# Antibody edits against a DUF551 domain-containing protein from Enterobacteriaceae

Target sequence: MGWIKRSDHEPKHNQAVIVSDGTDVGVWRFRGFWPDHNGNGCSNQNSATELLREVSHWMPLPEPPTE

Starting antibody, each chain numbered sequentially: VH: QVQLLESGAELARPGASVKLSCKASGYTFRLFKMQWVRQRPGQGLEWIGAILPVINRIRYSQKFKGKATLTADTSSSTASMQLSSLASEDSAVYYCARLDASEAYWGQGTSVTVSS VL: DIQMTQSPSSLSASLGGKVTITCKANQDNEKRVAWYQHKPGKGPRLLIYYASNLASGISSRFSGSGSGRDYSFSISNLEPEDAATYYCLQSYGGLKTFGGGTKLEIK

Predicted starting complex, target first:
């Protein structure tokens, strides 16, 4: 799995993804918008993480482990 | 309701290792970073490092590289920190915490005492 | 790692008064500064995030400001319950650094 530029392709609505701003990563639930530095979208429901500078890339979450 | 339950107090000799654990509940463990912080007697808070369990991404404070090793077990919702080569300076209360952008949750702390 | 210099290390103030605590970073951390209150026997409590935003449920008597390397935190109309140790925390780039702390006594 490689990183996807946000400008090339968006996640599906309500999809949880891994996001990066180039220096740090976090988990984000995409609902049509990306987190911003003011903490918009940073809530428990969005699995918000750090105050990332500007999300530039994302990737799908890895599949949960199987038995 | 988010809860972080830490393991019990540790007494160790210099040069030994201990493994502290932090069991999380009330949220999807693998999706949030878990932070570790210590407070030595009479001193302030010191950040040790963080782990993002879903991708096993670990960051350490420069001071604690080689001292602390962070792991996470998603099946038991448990984060762990191993402290190696213990010295008297490592005697402290150790906290696990979620230090998210606009919210914070802390364990109650685990006391580690290193004595000869 | 970014260094945070917090001052003063302790102070005493009267009920109803106002205090201000500062943190200075050794590089620009783009307002990724939070302020915590820590009382003995309790976990630290988040008061301010992103330099100036009140955390949920926190009184507007607490305030924060700053940018670049210089950040300030104030408590107005001091109450007895404000006696605590206060810390700044920077979080630039996924690394975190606490300031040295400020012990506030209410006399």
């Amino acid at each position: 799995m490689g990183w996807i530029k946000r400008s090339d392709h968006e996640p599906k609505h309500n999809q949880a993804v891994i996001v990066s701003d180039g220096t740090d990563v976090g988990v984000w639930r995409f609902r049509g918008f990306w987190p911003d530095h003011n903490g918009n979208g940073c809530s428990n429901q969005n699995s918000a993480t750090e105050l990332l500078r500007e999300v530039s890339h994302w990737m799908p979450l890895p599949e949960p482990p199987t038995e | 309701q988010v809860q972080l339950l830490e393991s019990g107090a540790e007494l160790a000799r210099p040069g030994a290792s201990v493994k502290l654990s932090c069991k999380a509940s009330g949220y999807t463990f693998r999706l949030f970073k878990m932070q570790w912080v210590r407070q030595r007697p009479g001193q302030g808070l010191e950040w040790i490092g963080a782990i993002l369990p879903v991708i096993n991404r670990i960051r350490y404070s420069q001071k604690f590289k080689g001292k602390a090793t962070l792991t996470a077990d998603t099946s038991s919702s448990t984060a762990s920190m191993q402290l190696s080569s213990l010295a008297s300076e490592d005697s402290a209360v150790y906290y696990c915490a979620r230090l998210d952008a606009s919210e914070a949750y802390w364990g109650q702390g685990t006391s580690v005492t290193v004595s000869s | 790692d970014i260094q945070m210099t917090q001052s003063p290390s302790s102070l005493s103030a009267s009920l109803g008064g106002k205090v201000t605590i500062t943190c200075k970073a050794n590089q620009d951390n783009e307002k990724r500064v939070a302020w915590y209150q820590h009382k003995p026997g309790k976990g630290p409590r988040l008061l301010i995030y992103y330099a100036s935003n009140l955390a949920s449920g926190i009184s507007s008597r607490f305030s924060g400001s700053g940018s670049g390397r210089d950040y300030s935190f104030s408590i107005s109309n001091l109450e007895p319950e404000d006696a605590a140790t206060y810390y700044c925390l920077q979080s630039y780039g996924g690394l975190k650094t606490f300031g040295g702390g400020t012990k506030l006594e209410i006399k």

All structures and binding changes described here are computed predictions, not laboratory measurements.

1. The first design changes R to F at light-chain position 32 and Y to E at light-chain position 50. Computed binding goes down sharply. In the starting antibody, which is the current lead, R32 hydrogen-bonds to the backbone of target L51 and L52, while Y50 rests against target H37, N38 and L51. Phenylalanine cannot make those bonds, and glutamate replaces a broad ring with a charge. Either could matter, but the variant has no reliable placement to inspect.

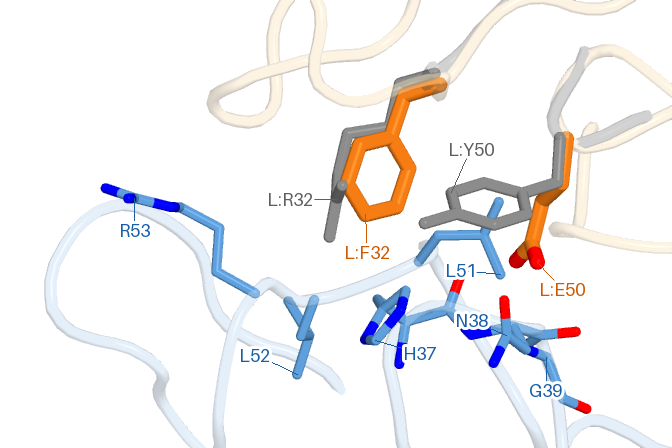
Light-chain R32 to F and Y50 to E, overlaid on the lead's pose near target H37, N38 and L51 to R53, with old side chains gray, new ones orange and target residues blue. Each close-up shows one of several predicted models, with close polar atoms joined by dashes; the text counts only contacts that most of the models share.

2. Two heavy-chain edits, L to D at position 31 and I to L at position 55, are predicted to be very harmful. In the lead, L31 touches target V27 and L61, and I55 touches target I18 and P62. The variant's orientation is uncertain. Placing a charge against this hydrophobic patch is a plausible cause, although the change of branching at 55 may contribute.

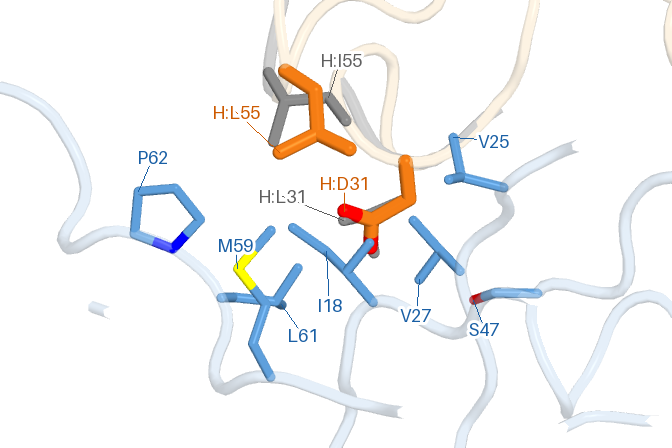
Heavy-chain L31 to D and I55 to L, overlaid on the lead's pose near target I18, V27, L61 and P62.

3. This design combines E to S at heavy-chain position 103 with R to Q at light-chain position 32 and Y to N at light-chain position 50. Computed binding holds about level. S103 gives up the hydrogen bond to target N44, but Q32 keeps one to the backbone of target L51, and N50 bonds to target R53 and the backbone of N38. The new polar contacts may offset the losses, which include the salt bridge from light-chain E30 to target R53. The lead is unchanged.

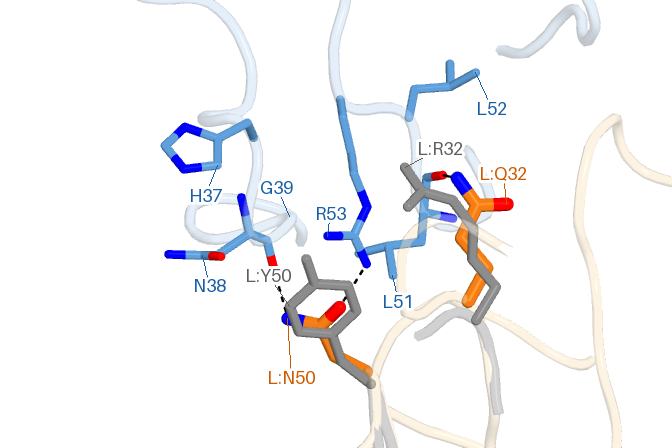
Light-chain Y50 to N and R32 to Q beside target H37, N38 and L51 to R53.

4. With F to M at heavy-chain position 32, L to N at heavy-chain position 99 and Y to N at light-chain position 50, the antibody is predicted to bind worse. M32 spreads along target Q45 to S47, N99 remains marginal, and N50 trades the ring's packing for a bond to the target N38 backbone. Heavy-chain A101 and E103 lose their hydrogen bonds to target T49 and N44. Since N50 is tolerated in design 3, the accompanying edits probably matter.

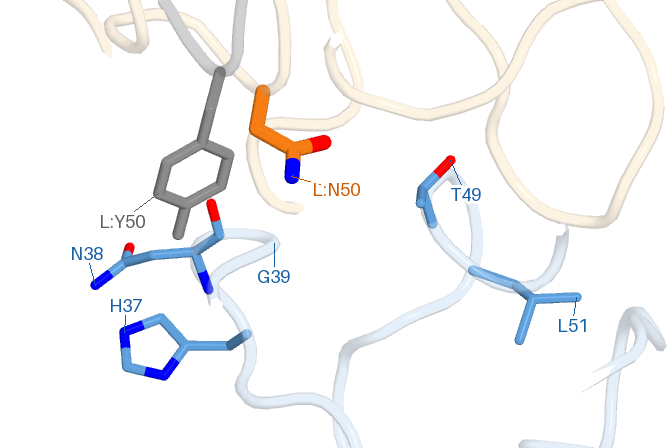
Light-chain Y50 to N beside target H37, N38, G39, T49 and L51.

5. The edits are I to M at heavy-chain position 55, E to Q at light-chain position 30 and Y to W at light-chain position 50. They are expected to reduce affinity greatly. No dependable complex emerges. Glutamine removes the charge that pairs with target R53, while methionine and tryptophan reshape side chains already touching the target, so the cause cannot be singled out.

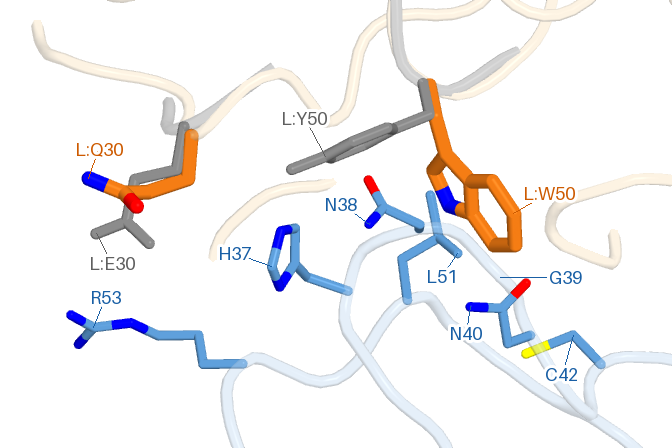
Light-chain Y50 to W and E30 to Q, overlaid on the lead's pose near target H37 to N40, L51 and R53.

6. Changing L to W at heavy-chain position 52, R to S at heavy-chain position 57 and R to L at light-chain position 32 sends computed binding far down. The lead's L52 sits against target V27, where tryptophan may be too bulky. Serine cannot reproduce the salt bridge from R57 to target D24, nor leucine the backbone bonds of R32. With the pose unresolved, these explanations remain tentative.

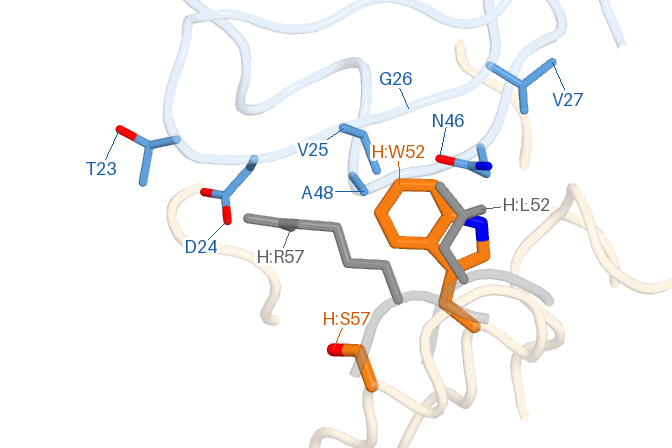
Heavy-chain L52 to W and R57 to S beside target T23 to V27.

7. A design with S to G at heavy-chain position 102 and R to H at light-chain position 32 is predicted to bind much worse. Glycine lacks the hydroxyl that bonds to the target C42 backbone. Histidine is shorter and stiffer than arginine and may not reach the backbone of target L51 and L52, though the model cannot place this variant with confidence.

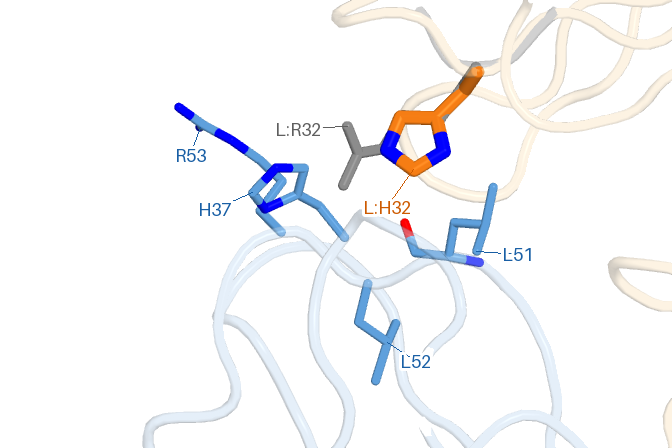
Light-chain R32 to H, overlaid on the lead's pose near target H37 and L51 to R53.

8. Together, L to M at heavy-chain position 31 and Y to I at light-chain position 50 are predicted to be harmless. M31 preserves the contacts with target V27 and L61, consistent with a preference for nonpolar side chains there. I50 leaves the tyrosine's partners and touches target G39, so that ring appears dispensable. With no clear gain, the starting antibody remains the current lead.

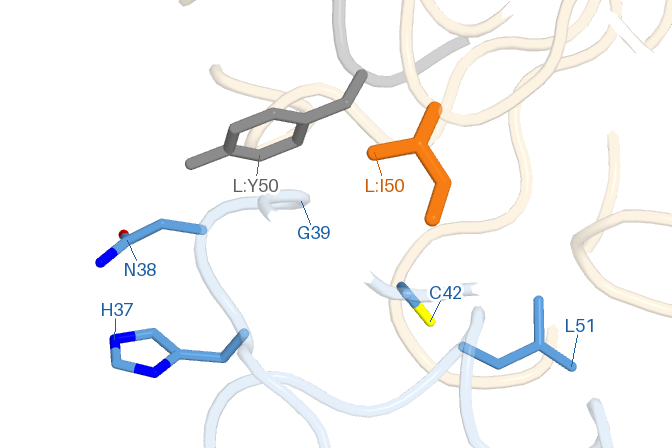
Light-chain Y50 to I beside target H37, N38, G39, C42 and L51.

9. Two heavy-chain edits, F to Y at position 32 and R to Y at position 57, are expected to enhance affinity. The ring at 32 moves from target S47 to A48. Y57 hydrogen-bonds to target D24 and the V25 backbone while packing against V25. Meanwhile, heavy-chain R59 takes over the old arginine's salt bridge to D24 and bond to the target T23 backbone. The gain may come from adding a ring without losing the charge pair. Both edits enter the current lead.

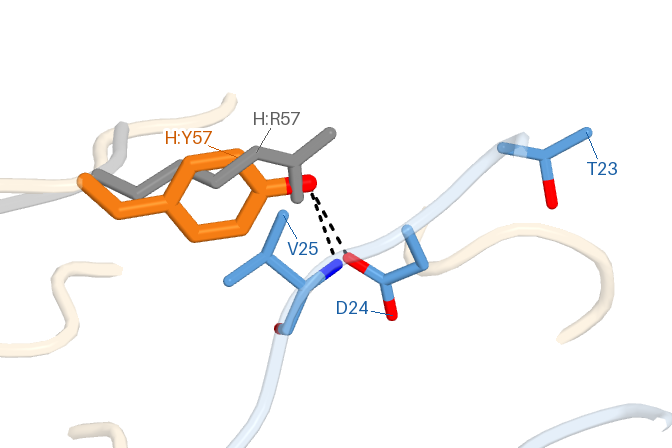
Heavy-chain R57 to Y beside target T23, D24 and V25.

10. The next design changes R to N at heavy-chain position 30, I to T at heavy-chain position 55 and R to Y at light-chain position 32. Computed binding goes down. N30 loses a faint contact around target P62, and T55 offers target I18 less nonpolar surface. Light-chain Y32 retains packing and bonds to target H37, but drops the bond to the target L52 backbone. Backbone bonding may be this position's main job, since only glutamine has replaced arginine without an overall loss.

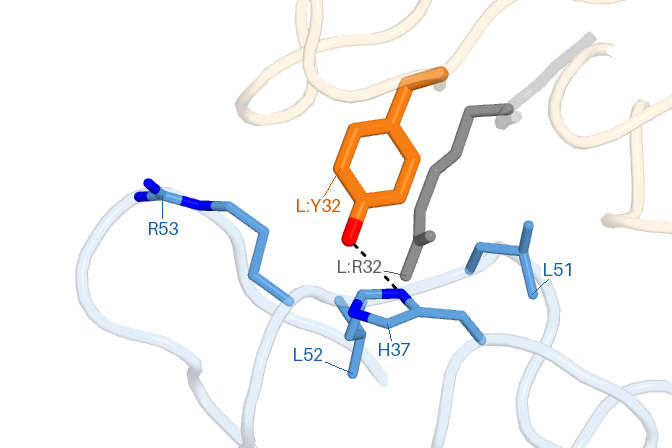
Light-chain R32 to Y beside target H37 and L51 to R53.

11. With A to P at heavy-chain position 101 and S to K at light-chain position 91, the antibody is predicted to bind better. Proline lies along target A48 to L51 and may stiffen its own loop. Where serine made no lasting contact, K91 forms salt bridges with target D24 and E50, an acidic pair well suited to lysine. Three hydrogen bonds elsewhere are lost, including heavy-chain Q35 to target E50. Both edits are carried forward, their separate shares unknown.

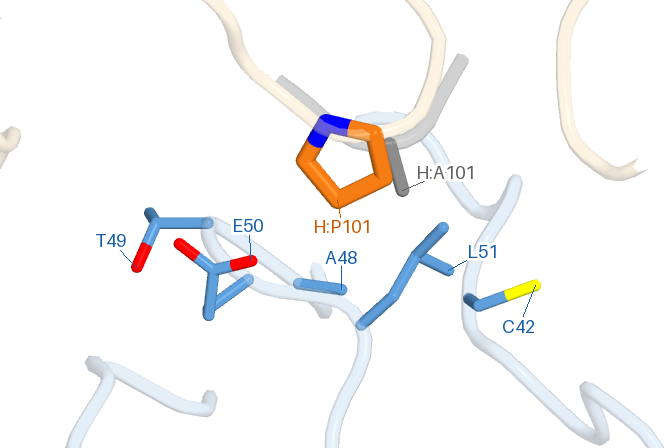
Heavy-chain A101 to P beside target C42 and A48 to L51.

12. This design changes N to G at heavy-chain position 56, G to D at light-chain position 93 and K to R at light-chain position 96. Computed binding goes up. R96 keeps the salt bridge to target E50, D93 only grazes target T23, and G56 stays clear of the target, so the direct contacts explain little. The effect may be indirect, as heavy-chain R59, P101 and E103 regain contacts with target T23, C42 and N44, respectively. All three edits join the current lead.

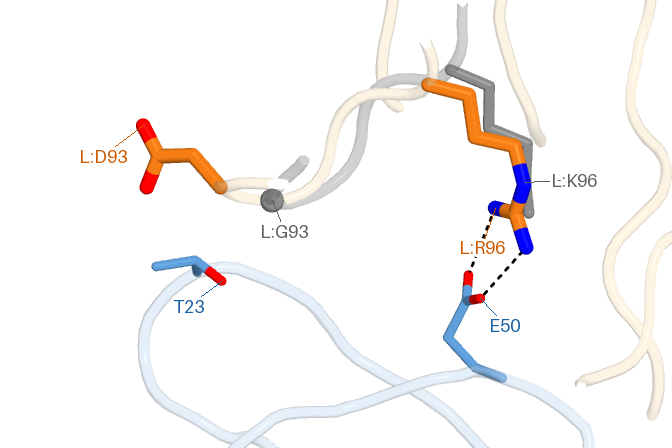
Light-chain K96 to R and G93 to D beside target T23 and E50.

13. In the heavy chain, P to S at position 101 and E to K at position 103 are predicted to be harmful. S101 bonds to the target C42 backbone but covers much less surface than proline. K103 moves from target N44 to Q45, and heavy-chain D100 also releases N44. The loop seems to lose its close fit, and the edits are dropped.

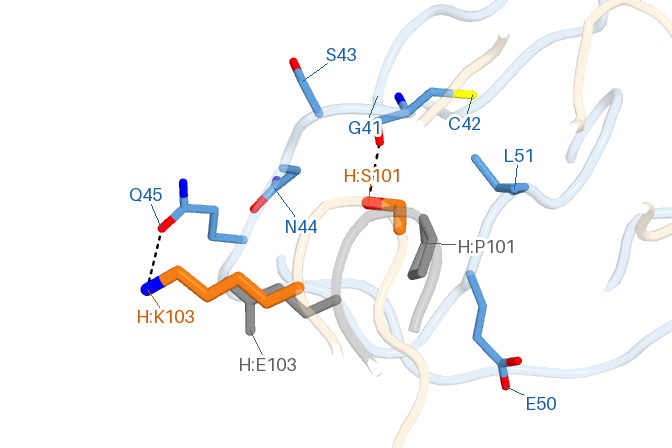
Heavy-chain P101 to S and E103 to K beside target G41 to Q45, E50 and L51.

14. Changing Y to P at heavy-chain position 32 and Y to H at heavy-chain position 57 is expected to reduce affinity greatly. P32 no longer reaches target T49. H57 still touches target V25 but loses the bond to D24, perhaps because it is shorter. Light-chain D93 also comes close to target D21, a potentially repulsive pairing.

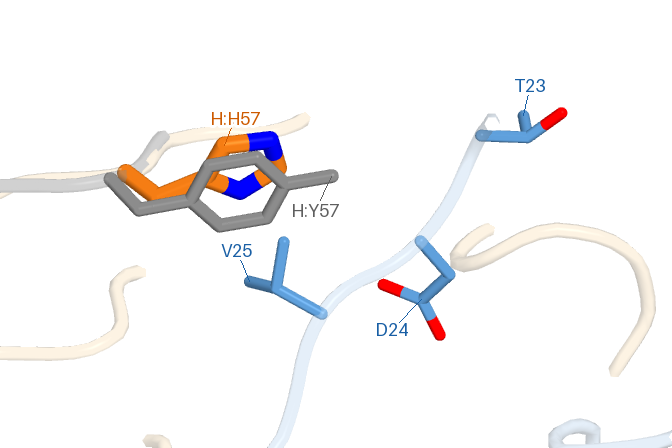
Heavy-chain Y57 to H beside target T23, D24 and V25.

15. Computed binding falls steeply with K to Y at heavy-chain position 33 and P to V at heavy-chain position 101. Y33 keeps the bond to the target V25 backbone but forfeits salt bridges to both D24 and E50. V101 retains only target E50 and L51 from proline's broad footprint. Lost charge pairing and poorer fit probably both contribute.

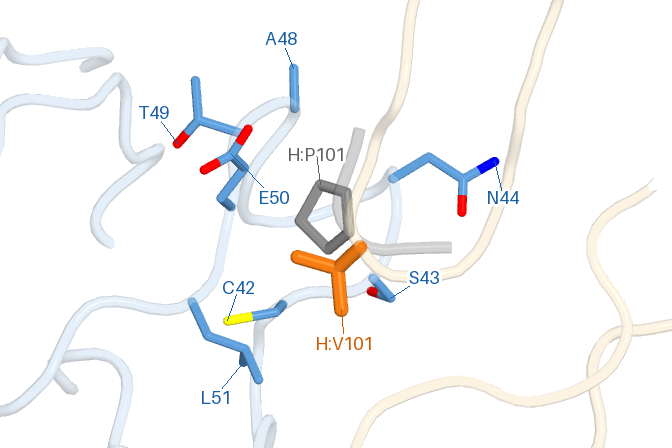
Heavy-chain P101 to V beside target C42 to N44 and A48 to L51.

16. The light-chain edits Y to D at position 92 and G to R at position 94 give a design predicted to bind worse. D92 loses a slight contact with target R53, and R94 touches target D24 without forming a salt bridge. Heavy-chain R59 and D100 lose their bonds to target T23 and N44. Complementary charges apparently need suitable geometry as well.

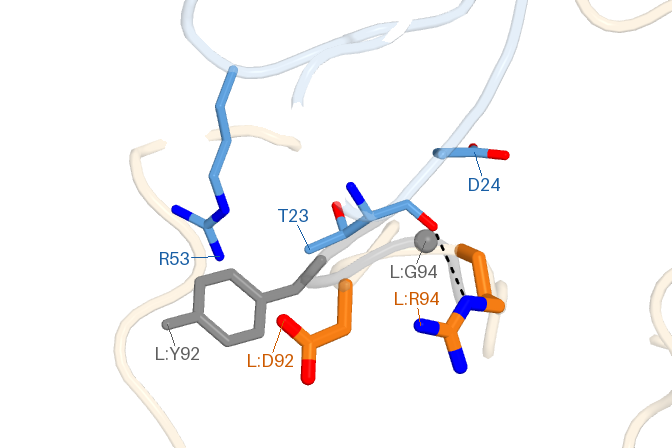
Light-chain G94 to R and Y92 to D beside target T23, D24 and R53.

17. Pairing Y to R at heavy-chain position 32 with D to Y at light-chain position 93 is predicted to be very harmful. R32 leaves target T49 for the backbone of N44 and Q45, while Y93 gains contacts with target D21, T23, L52 and R53. Heavy-chain D100 and R59 again lose their hydrogen bonds. The new contacts may displace better ones, though this does not clearly account for so large a drop.

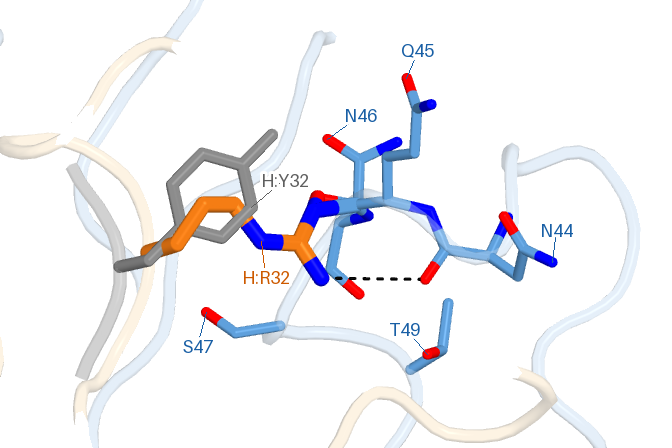
Heavy-chain Y32 to R beside target N44 to S47 and T49.

18. With E to Q at light-chain position 30 and Y to R at light-chain position 92, computed binding goes down. Q30 loses the bond to target H37 and the salt bridge to target R53, while R92 brings a positive charge near that same arginine. The antibody shifts, and heavy-chain K33 loses its salt bridge to target E50. An unfavorable charge balance around R53 is a likely cause.

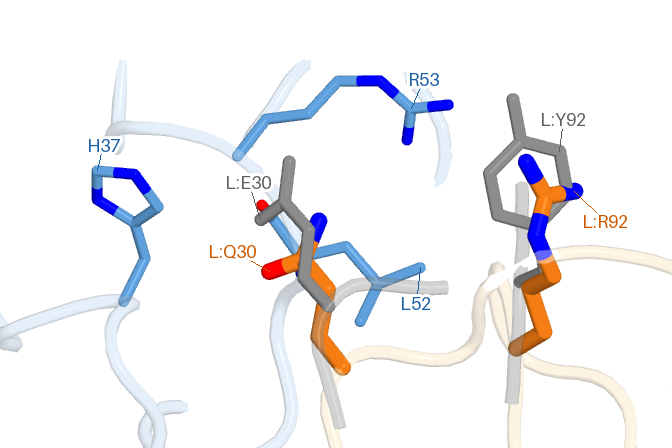
Light-chain E30 to Q and Y92 to R beside target H37, L52 and R53.

Design 12 is the best overall, with a confidently modelled interface and far better predicted binding than the start. It carries heavy-chain Y32, G56, Y57 and P101 and light-chain K91, D93 and R96.

Final sequence: VH: QVQLLESGAELARPGASVKLSCKASGYTFRLYKMQWVRQRPGQGLEWIGAILPVIGYIRYSQKFKGKATLTADTSSSTASMQLSSLASEDSAVYYCARLDPSEAYWGQGTSVTVSS VL: DIQMTQSPSSLSASLGGKVTITCKANQDNEKRVAWYQHKPGKGPRLLIYYASNLASGISSRFSGSGSGRDYSFSISNLEPEDAATYYCLQKYDGLRTFGGGTKLEIK

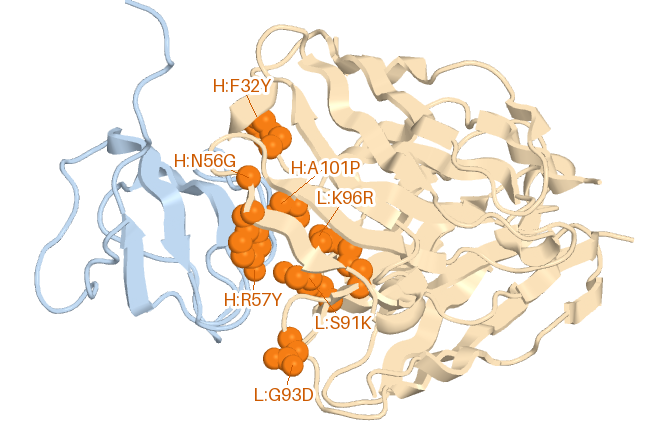
The final complex, with the target pale blue, the antibody pale orange and side chains that differ from the start as orange spheres.

The predictions favor positive side chains at heavy-chain 33 and light-chain 91 and 96, facing the target's acidic D24 and E50, and a negative one at light-chain 30, facing target R53. The target's hydrophobic patch of I18, V27, L61 and P62 suits nonpolar residues at heavy-chain 31, 52, 54 and 55. Tyrosine is favored at heavy-chain 32 and 57, and proline at heavy-chain 101, flanked by polar residues that bond to target N44. Light-chain 32 appears to need a long, flexible hydrogen-bond donor for the backbone around target L51 and L52, whereas light-chain 50 tolerates asparagine or isoleucine in some combinations.

The predictions disfavor charge against the hydrophobic patch, loss of the lysine at heavy-chain 33, rings or leucine at light-chain 32, and further positive charge beside target R53. Because every design combines edits, these preferences are inferences from groups of changes.